Mutating a nanobody against an AbiEi family antitoxin

The target is a type IV toxin-antitoxin system AbiEi family antitoxin domain-containing protein from Micrococcaceae.

Target sequence: MKVDTALALVDHRWPRQVVASTSDLAAAGLDSRVLTAAVQSGAVFRLRRGAYVRSSYWNTLTPCTAM

Starting nanobody, numbered sequentially rather than by an antibody scheme: QVQLQESGGGLVAAGGSLRLSCAASGNIDDTYLLGWYRQAPGKERELVASILSEGLIRYADSVKGRFTISRDNAKNTVYLAMASLKPEDTAVYYCAAVDLSYRTSRRIGEKDYAYWGQGTQVTVSS

Every structure and binding outcome here comes from computation, not from experiment.

Does L56Y/S105V leave the target bound more firmly in the model than the starting design does? Result: No, far less firmly, by prediction. In the binder's CDR2, Leu56 lies against target Phe45 and Trp58, while Ser105 in CDR3 only grazes the target. The variant has no reliable modelled placement. Tyrosine may be too bulky beside the two aromatic rings, though the valine could also contribute. The starting sequence remains the working design.

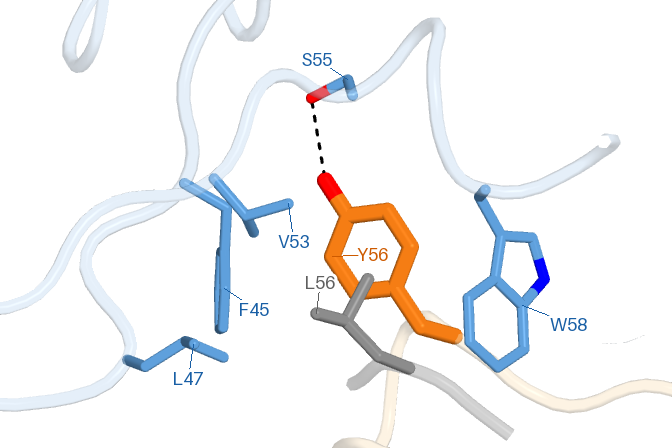
L56Y near target Phe45, Leu47 and Trp58, with the old side chain gray, the new one orange and target residues blue. Here and below, any dashes link polar atoms that lie close in one sampled model; the text goes by what most predictions agree on, which may be fewer bonds.

How would you describe the impact of L33F/R58K/R106P on predicted binding? Result: Negative, most likely. Binder Leu33 and Arg58 both rest on target Trp58, and binder Arg106 leans on target Tyr57 while its backbone hydrogen-bonds to Thr60. The mutated nanobody cannot be positioned with confidence, so contacts do not reveal which change is costly.

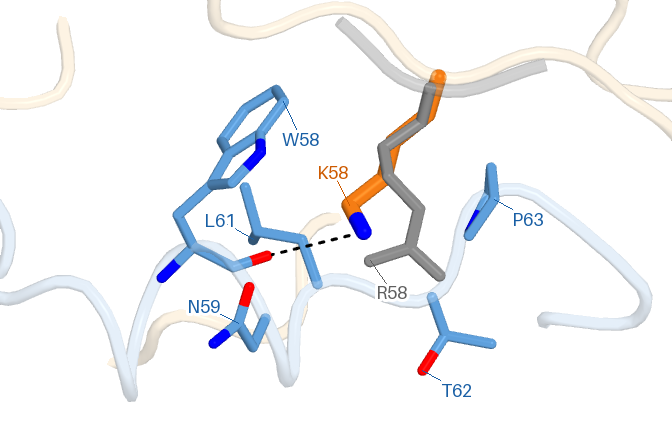
R58K beside target Trp58, Asn59 and Thr62.

Is L33V/L56F/Y113K predicted to bind more weakly than the working design, or more strongly? Result: More weakly, most likely. Two binder leucines that meet target Trp58 change together, one shrinking and the other becoming aromatic, while the marginal Tyr113 becomes charged. A poorer fit around the tryptophan is plausible, but the new arrangement is too uncertain to confirm it.

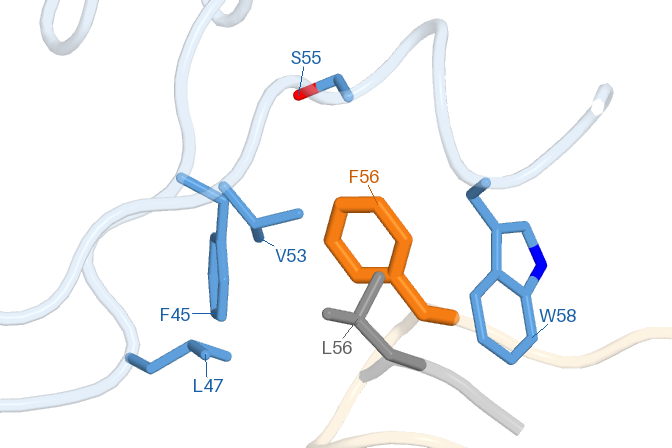
L56F beside target Phe45, Leu47 and Trp58.

Does R58K/Y59N/R106P enhance binding to the target? Result: Yes, predicted binding improves, and this becomes the working design. Binder Lys58 keeps arginine's hydrogen bond to the backbone of target Asn59 and adds one to that of Trp58; backbone carbonyls make good partners for a lysine amine. Binder Pro106 sits against target Tyr57 and Thr60 and may stiffen CDR3. Binder position 59 has no lasting contact before or after. R58K and R106P also appeared with L33F, so that earlier setback probably reflects the phenylalanine or the absence of Y59N.

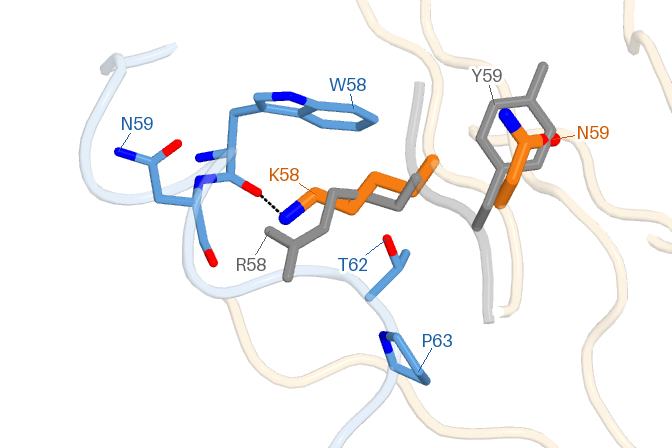
R58K and Y59N with target Trp58, Asn59, Thr62 and Pro63.

What happens to predicted binding in the R103T/P106W/I108V variant? Result: It likely stays put, and the working design is unchanged. Binder Thr103 preserves the hydrogen bond to target Val18, which joins two backbones and needs no particular side chain. Binder Trp106 keeps target Tyr57 but not Thr60, and the shorter Val108 only brushes target Leu61 as the nanobody shifts. The thinner contacts do not explain the even outcome.

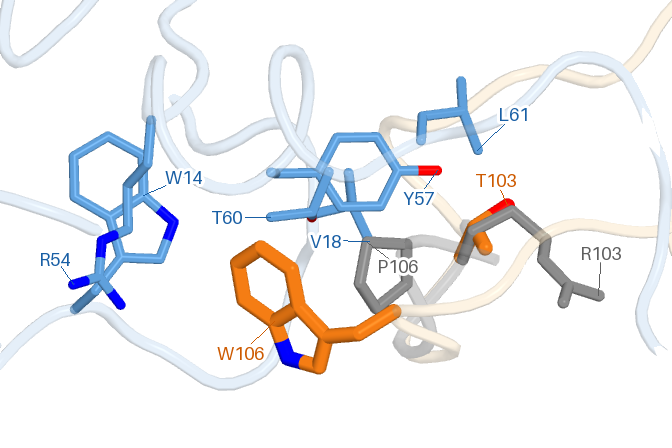
P106W and R103T among target Val18, Tyr57, Thr60 and Leu61.

Would you keep D30A/R103E/R107H or drop it? Result: Keep it; predicted binding improves, making this the working design. In CDR1, Ala30 touches target Leu47 and Arg48 as aspartate did, suggesting that charge is unnecessary there. Binder Glu103 retains the backbone bond to target Val18 despite the charge reversal. Binder His107 settles against target Thr60, which arginine hardly reached. That closer fit may help, but no mutation is tested alone.

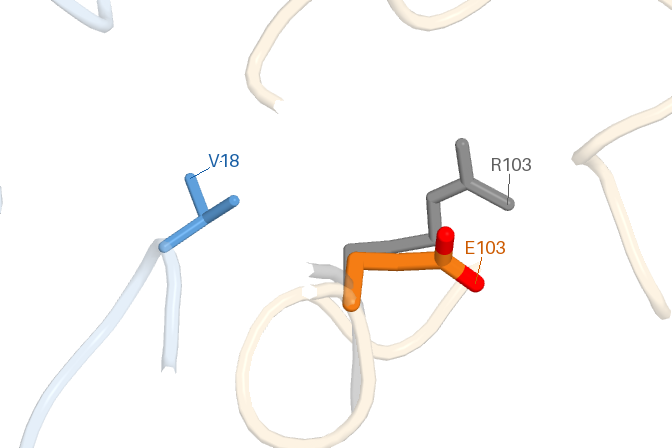
R103E next to target Val18.

Is the target held more firmly with L33R/S101N than with the working design? Result: No, much less firmly in the model. Binder Leu33 contacts target Leu61; arginine keeps that contact, reaches Trp58 and hydrogen-bonds to Tyr57. Binder position 101 stays peripheral. However, the nanobody moves, and its Leu100 loses a backbone hydrogen bond to target Val19. Fitting a long, charged side chain among hydrophobic residues may cost more than the new bond returns.

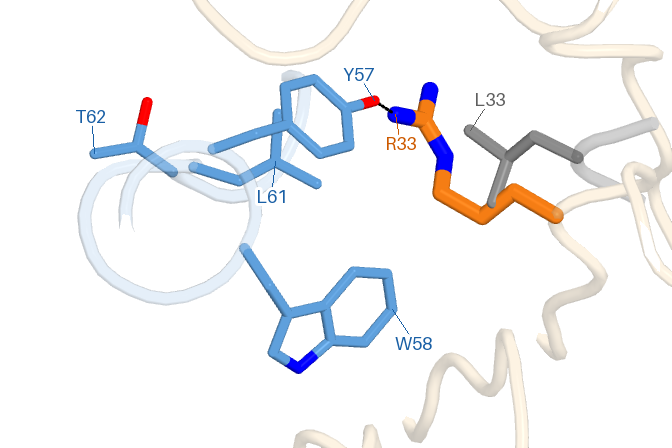
L33R among target Tyr57, Trp58, Leu61 and Thr62.

What impact does L52R/L100F/Y113F have on computed binding? Result: Strongly negative, most likely. Binder Leu52 nestles against target Leu47 and Trp58, and binder Leu100 against target Val18, Val19 and Leu61, whereas Tyr113 of the binder hardly participates. No dependable complex emerges for the variant. Charge in the first hydrophobic patch or extra bulk in the second could be responsible.

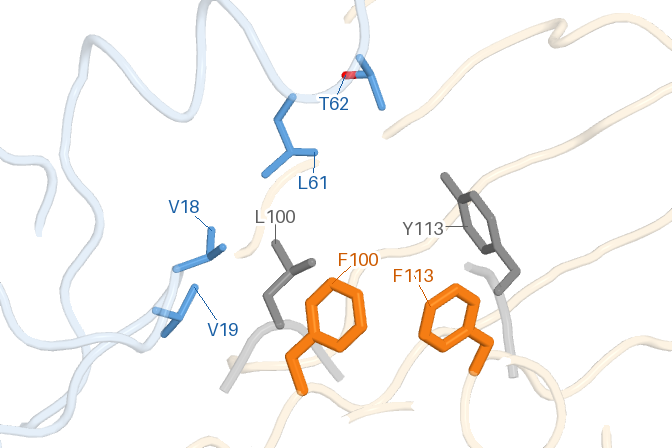
L100F and Y113F laid onto the earlier design's pose, near target Val18, Val19, Leu61 and Thr62.

Would T31I/L56Y make predicted binding weaker or stronger? Result: Far weaker, most likely. Binder Thr31 rests on target Val19, and binder Leu56 on target Phe45 and Trp58. Both side chains grow, and the model finds no convincing way to seat the variant. L56Y has now accompanied two large losses, which casts suspicion on it without clearing T31I.

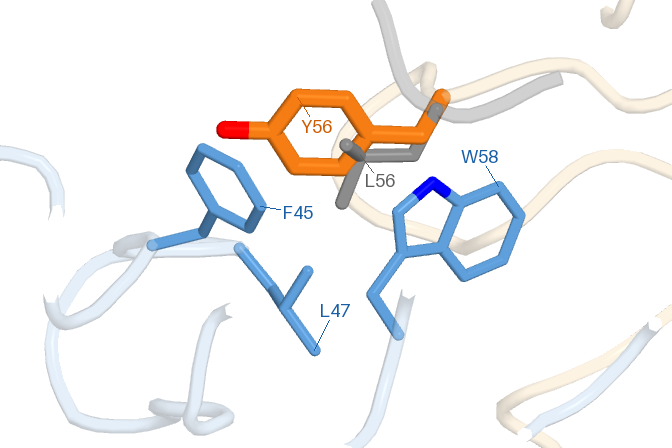
L56Y superimposed on the earlier design's pose, beside target Phe45, Leu47 and Trp58.

Does A30P/K58R/E103L enhance binding? Result: No, it is predicted to reduce binding. Binder Pro30 and Leu103 preserve their predecessors' contacts. Binder Arg58 hydrogen-bonds to target Asn59 and the Thr62 backbone, but gives up lysine's bond to the Trp58 backbone. Elsewhere, binder Leu100 loses both its contact with target Val18 and its backbone bond to Val19. These losses may outweigh what arginine adds.

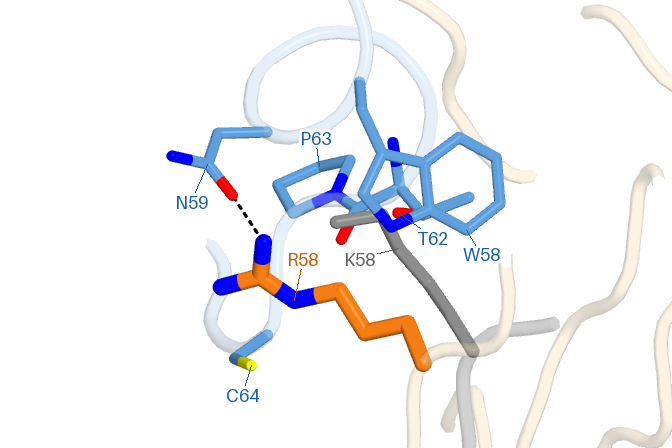
K58R with target Trp58, Asn59, Thr62 and Cys64.

What happens to modelled binding with L33F/L52F/Y113S? Result: It likely goes down sharply. In the working design, Leu33 meets target Leu61, Leu52 meets target Leu47 and Trp58, and Tyr113 just skims target Thr62. The variant's placement is unresolved. Phenylalanine is hydrophobic like leucine but broader and stiffer, so shape may matter here as much as greasiness.

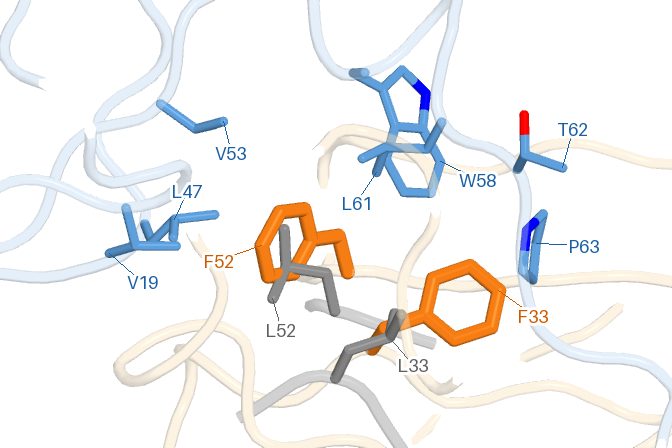
L52F and L33F among target Val19, Leu47, Trp58 and Leu61.

Should D29S/K58V be kept or dropped? Result: Drop it; predicted binding suffers badly. Binder Asp29 forms a salt bridge with target Arg48, and binder Lys58 donates a hydrogen bond to the backbone of target Trp58. There is no trustworthy structure for the variant, but serine lacks the charge and valine's side chain lacks a donor. Either loss could matter.

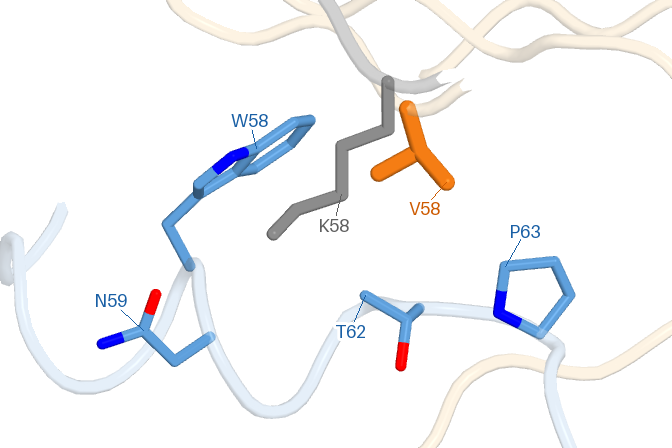
K58V near target Trp58, Asn59 and Thr62.

Does L56Y/I108H leave the target more firmly bound? Result: No, the computed hold is far looser. Binder Tyr56 keeps leucine's contacts with target Phe45 and Trp58 and adds a hydrogen bond to Ser55. Yet the nanobody shifts, and its His108 loses the packing and backbone bond that isoleucine made with target Leu61. The added bond apparently cannot pay for this disturbance, whichever mutation causes it.

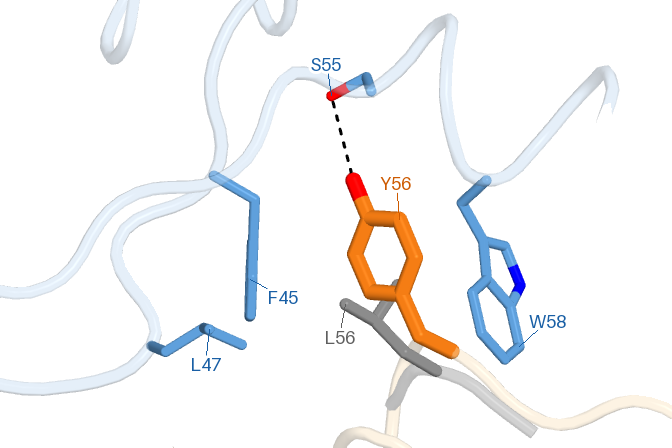
L56Y with target Phe45, Leu47, Ser55 and Trp58.

How would you describe the effect of I57S/Y113F on predicted binding? Result: Positive, most likely, so both mutations join the working design. Binder Ile57 only brushes target Trp58, and serine does likewise while also grazing Ala66 and Met67. Binder Phe113 loses tyrosine's faint contact with target Thr62. Meanwhile, binder Lys58 regains its bond to the backbone of target Asn59 and leaves Thr62. The benefit may be indirect, since the mutated residues' own contacts do not explain it.

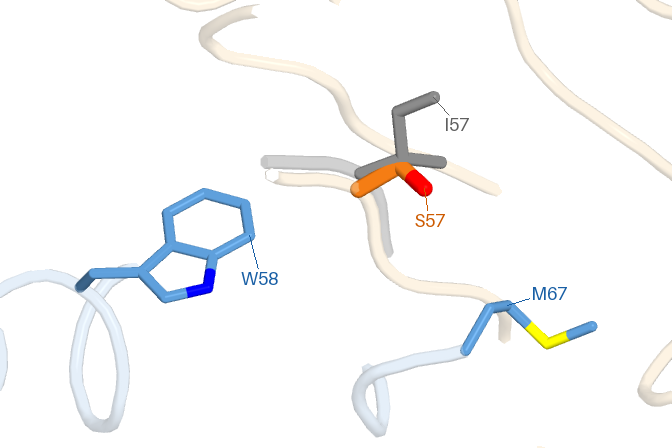
I57S near target Trp58 and Met67.

Would T31F/N59M/T104Y be expected to bind more weakly or more strongly than the working design? Result: Much more weakly, by prediction. Binder Thr31 and Thr104 lie against target Val19 and Arg16 respectively, while binder Asn59 lightly touches the end of the target chain. The variant yields no credible bound arrangement. Aromatic rings may simply not fit where the small threonines do.

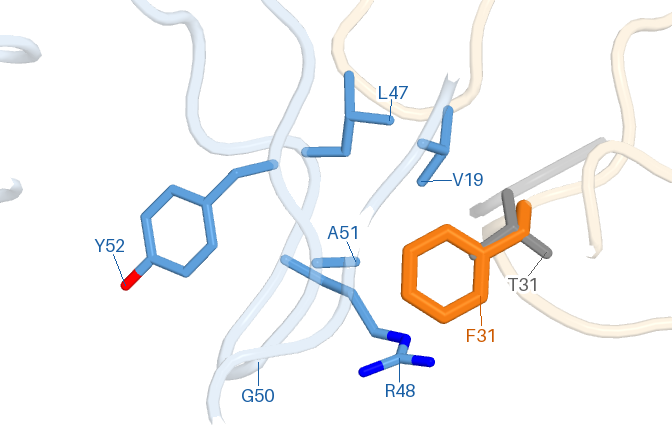
T31F laid onto the earlier design's pose, near target Val19, Leu47 and Arg48.

Is binding enhanced by L33H/S50N/P106V? Result: No, it is predicted to fall steeply. Binder Ser50 hydrogen-bonds to target Thr62, which binder Leu33 also grazes. Binder Pro106 fits against target Tyr57 and Thr60 and accepts a backbone hydrogen bond from Leu61. The new contacts cannot be assigned reliably, but crowding near target Thr62 and a more flexible CDR3 are both plausible causes.

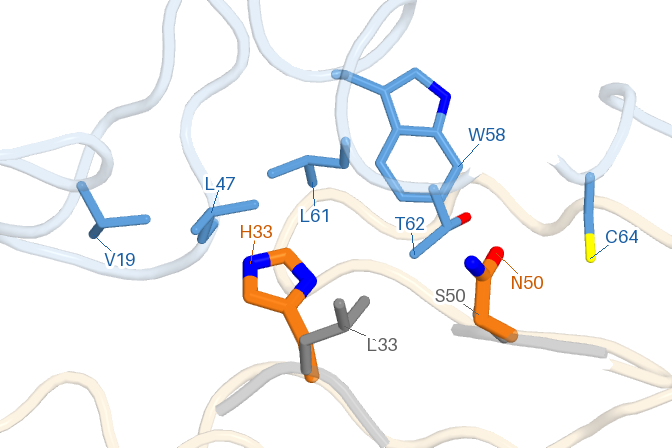
L33H and S50N overlaid on the earlier design's pose, with target Trp58, Leu61 and Thr62.

What becomes of computed binding in the L33F/L56T/S57R variant? Result: It likely drops a long way. Of the three binder residues replaced, only Leu56 is closely engaged, against target Phe45 and Trp58. Threonine would offer those rings less hydrophobic surface, while the larger residues at binder positions 33 and 57 might crowd the site. The modelled orientation is too doubtful to distinguish these ideas.

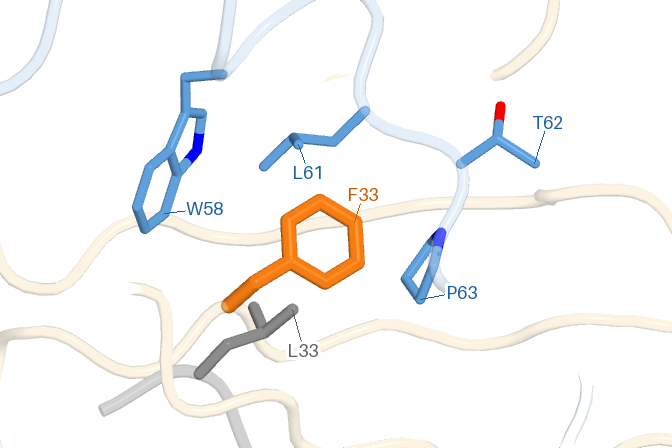
L33F beside target Trp58, Leu61, Thr62 and Pro63.

Would you keep or drop A30D/L52M? Result: Drop it; expected binding suffers greatly. Binder Met52 reaches target Leu47 and Trp58 just as leucine does. The restored binder Asp30 touches target Arg48 but loses alanine's contact with Leu47. Farther away, binder Leu100 loses target Val18 and its backbone bond to Val19, and binder His107 leaves target Thr60. Modest changes in CDR1 and CDR2 seem able to unsettle CDR3.

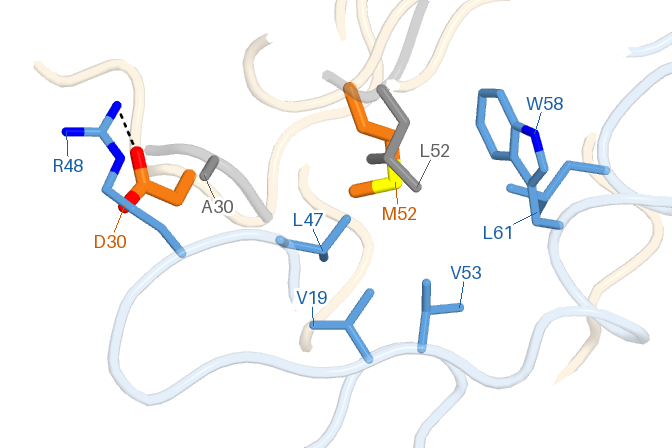
L52M and A30D among target Val19, Leu47, Arg48 and Trp58.

Does K58R/N59Y/H107K hold the target more firmly than the working design does? Result: No, far less firmly, according to the prediction. Binder Arg58 keeps the bond to the backbone of target Trp58 but lacks lysine's bond to Asn59 and contact with Cys64. Binder Tyr59 and Lys107 make no lasting contact. Target Thr60 loses its packing with binder positions 106 and 107, and binder Ile108 loses its backbone bond to target Leu61, suggesting that this whole stretch loosens.

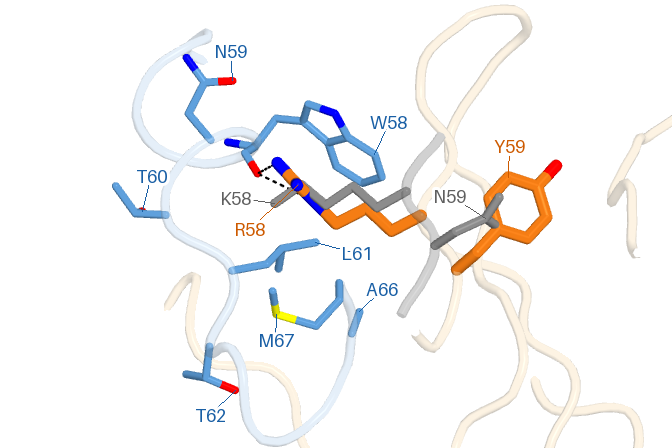
K58R and N59Y with target Trp58, Asn59, Thr60 and Leu61.

The best design overall carries D30A/I57S/R58K/Y59N/R103E/R106P/R107H/Y113F. It is predicted to bind far better than the starting nanobody, and its interface is modelled with confidence.

Final sequence: QVQLQESGGGLVAAGGSLRLSCAASGNIDATYLLGWYRQAPGKERELVASILSEGLSKNADSVKGRFTISRDNAKNTVYLAMASLKPEDTAVYYCAAVDLSYETSPHIGEKDFAYWGQGTQVTVSS

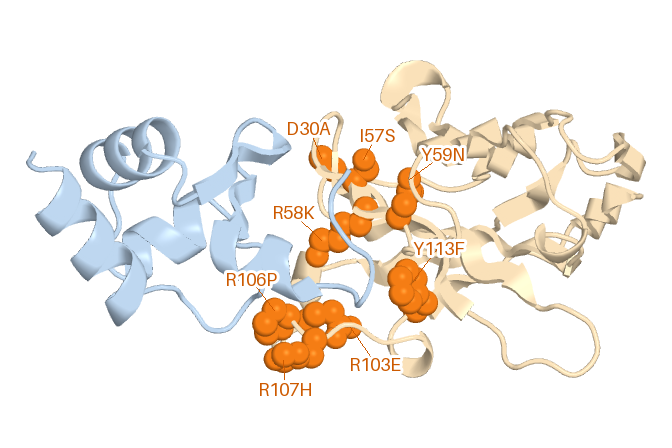
The whole final complex, with the target pale blue, the binder pale orange and side chains that differ from the start as orange spheres.

Against this target, the predictions favor modestly sized side chains on the hydrophobic surface. Binder Leu52 and Leu56 together cover target Phe45, Leu47 and Trp58. Binder Thr31 meets target Val19, and binder Leu100 and Ile108 combine packing with backbone hydrogen bonds to target Val19 and Leu61 respectively. Losing one of those bonds repeatedly accompanies weaker predicted binding.

Around that core, the favored binder has an acidic Asp29 for target Arg48, a small Ala30 next to it, Ser50 to hydrogen-bond with target Thr62, and Lys58 for the backbone of target Trp58 and Asn59. Its Pro106 and His107 cover target Tyr57 and Thr60, while its framework Leu47 and Asp61 engage the target loop from Thr62 to Thr65. Binder position 103 keeps its backbone bond with every side chain tried.

The predictions argue against aromatic residues at binder positions 31, 52, 56 and 100, against replacing Leu33, and against bringing charge into the hydrophobic patch or gaining a hydrogen bond at the cost of the existing fit. Because every variant combines mutations, these preferences are inferred from patterns and are not established for any single position.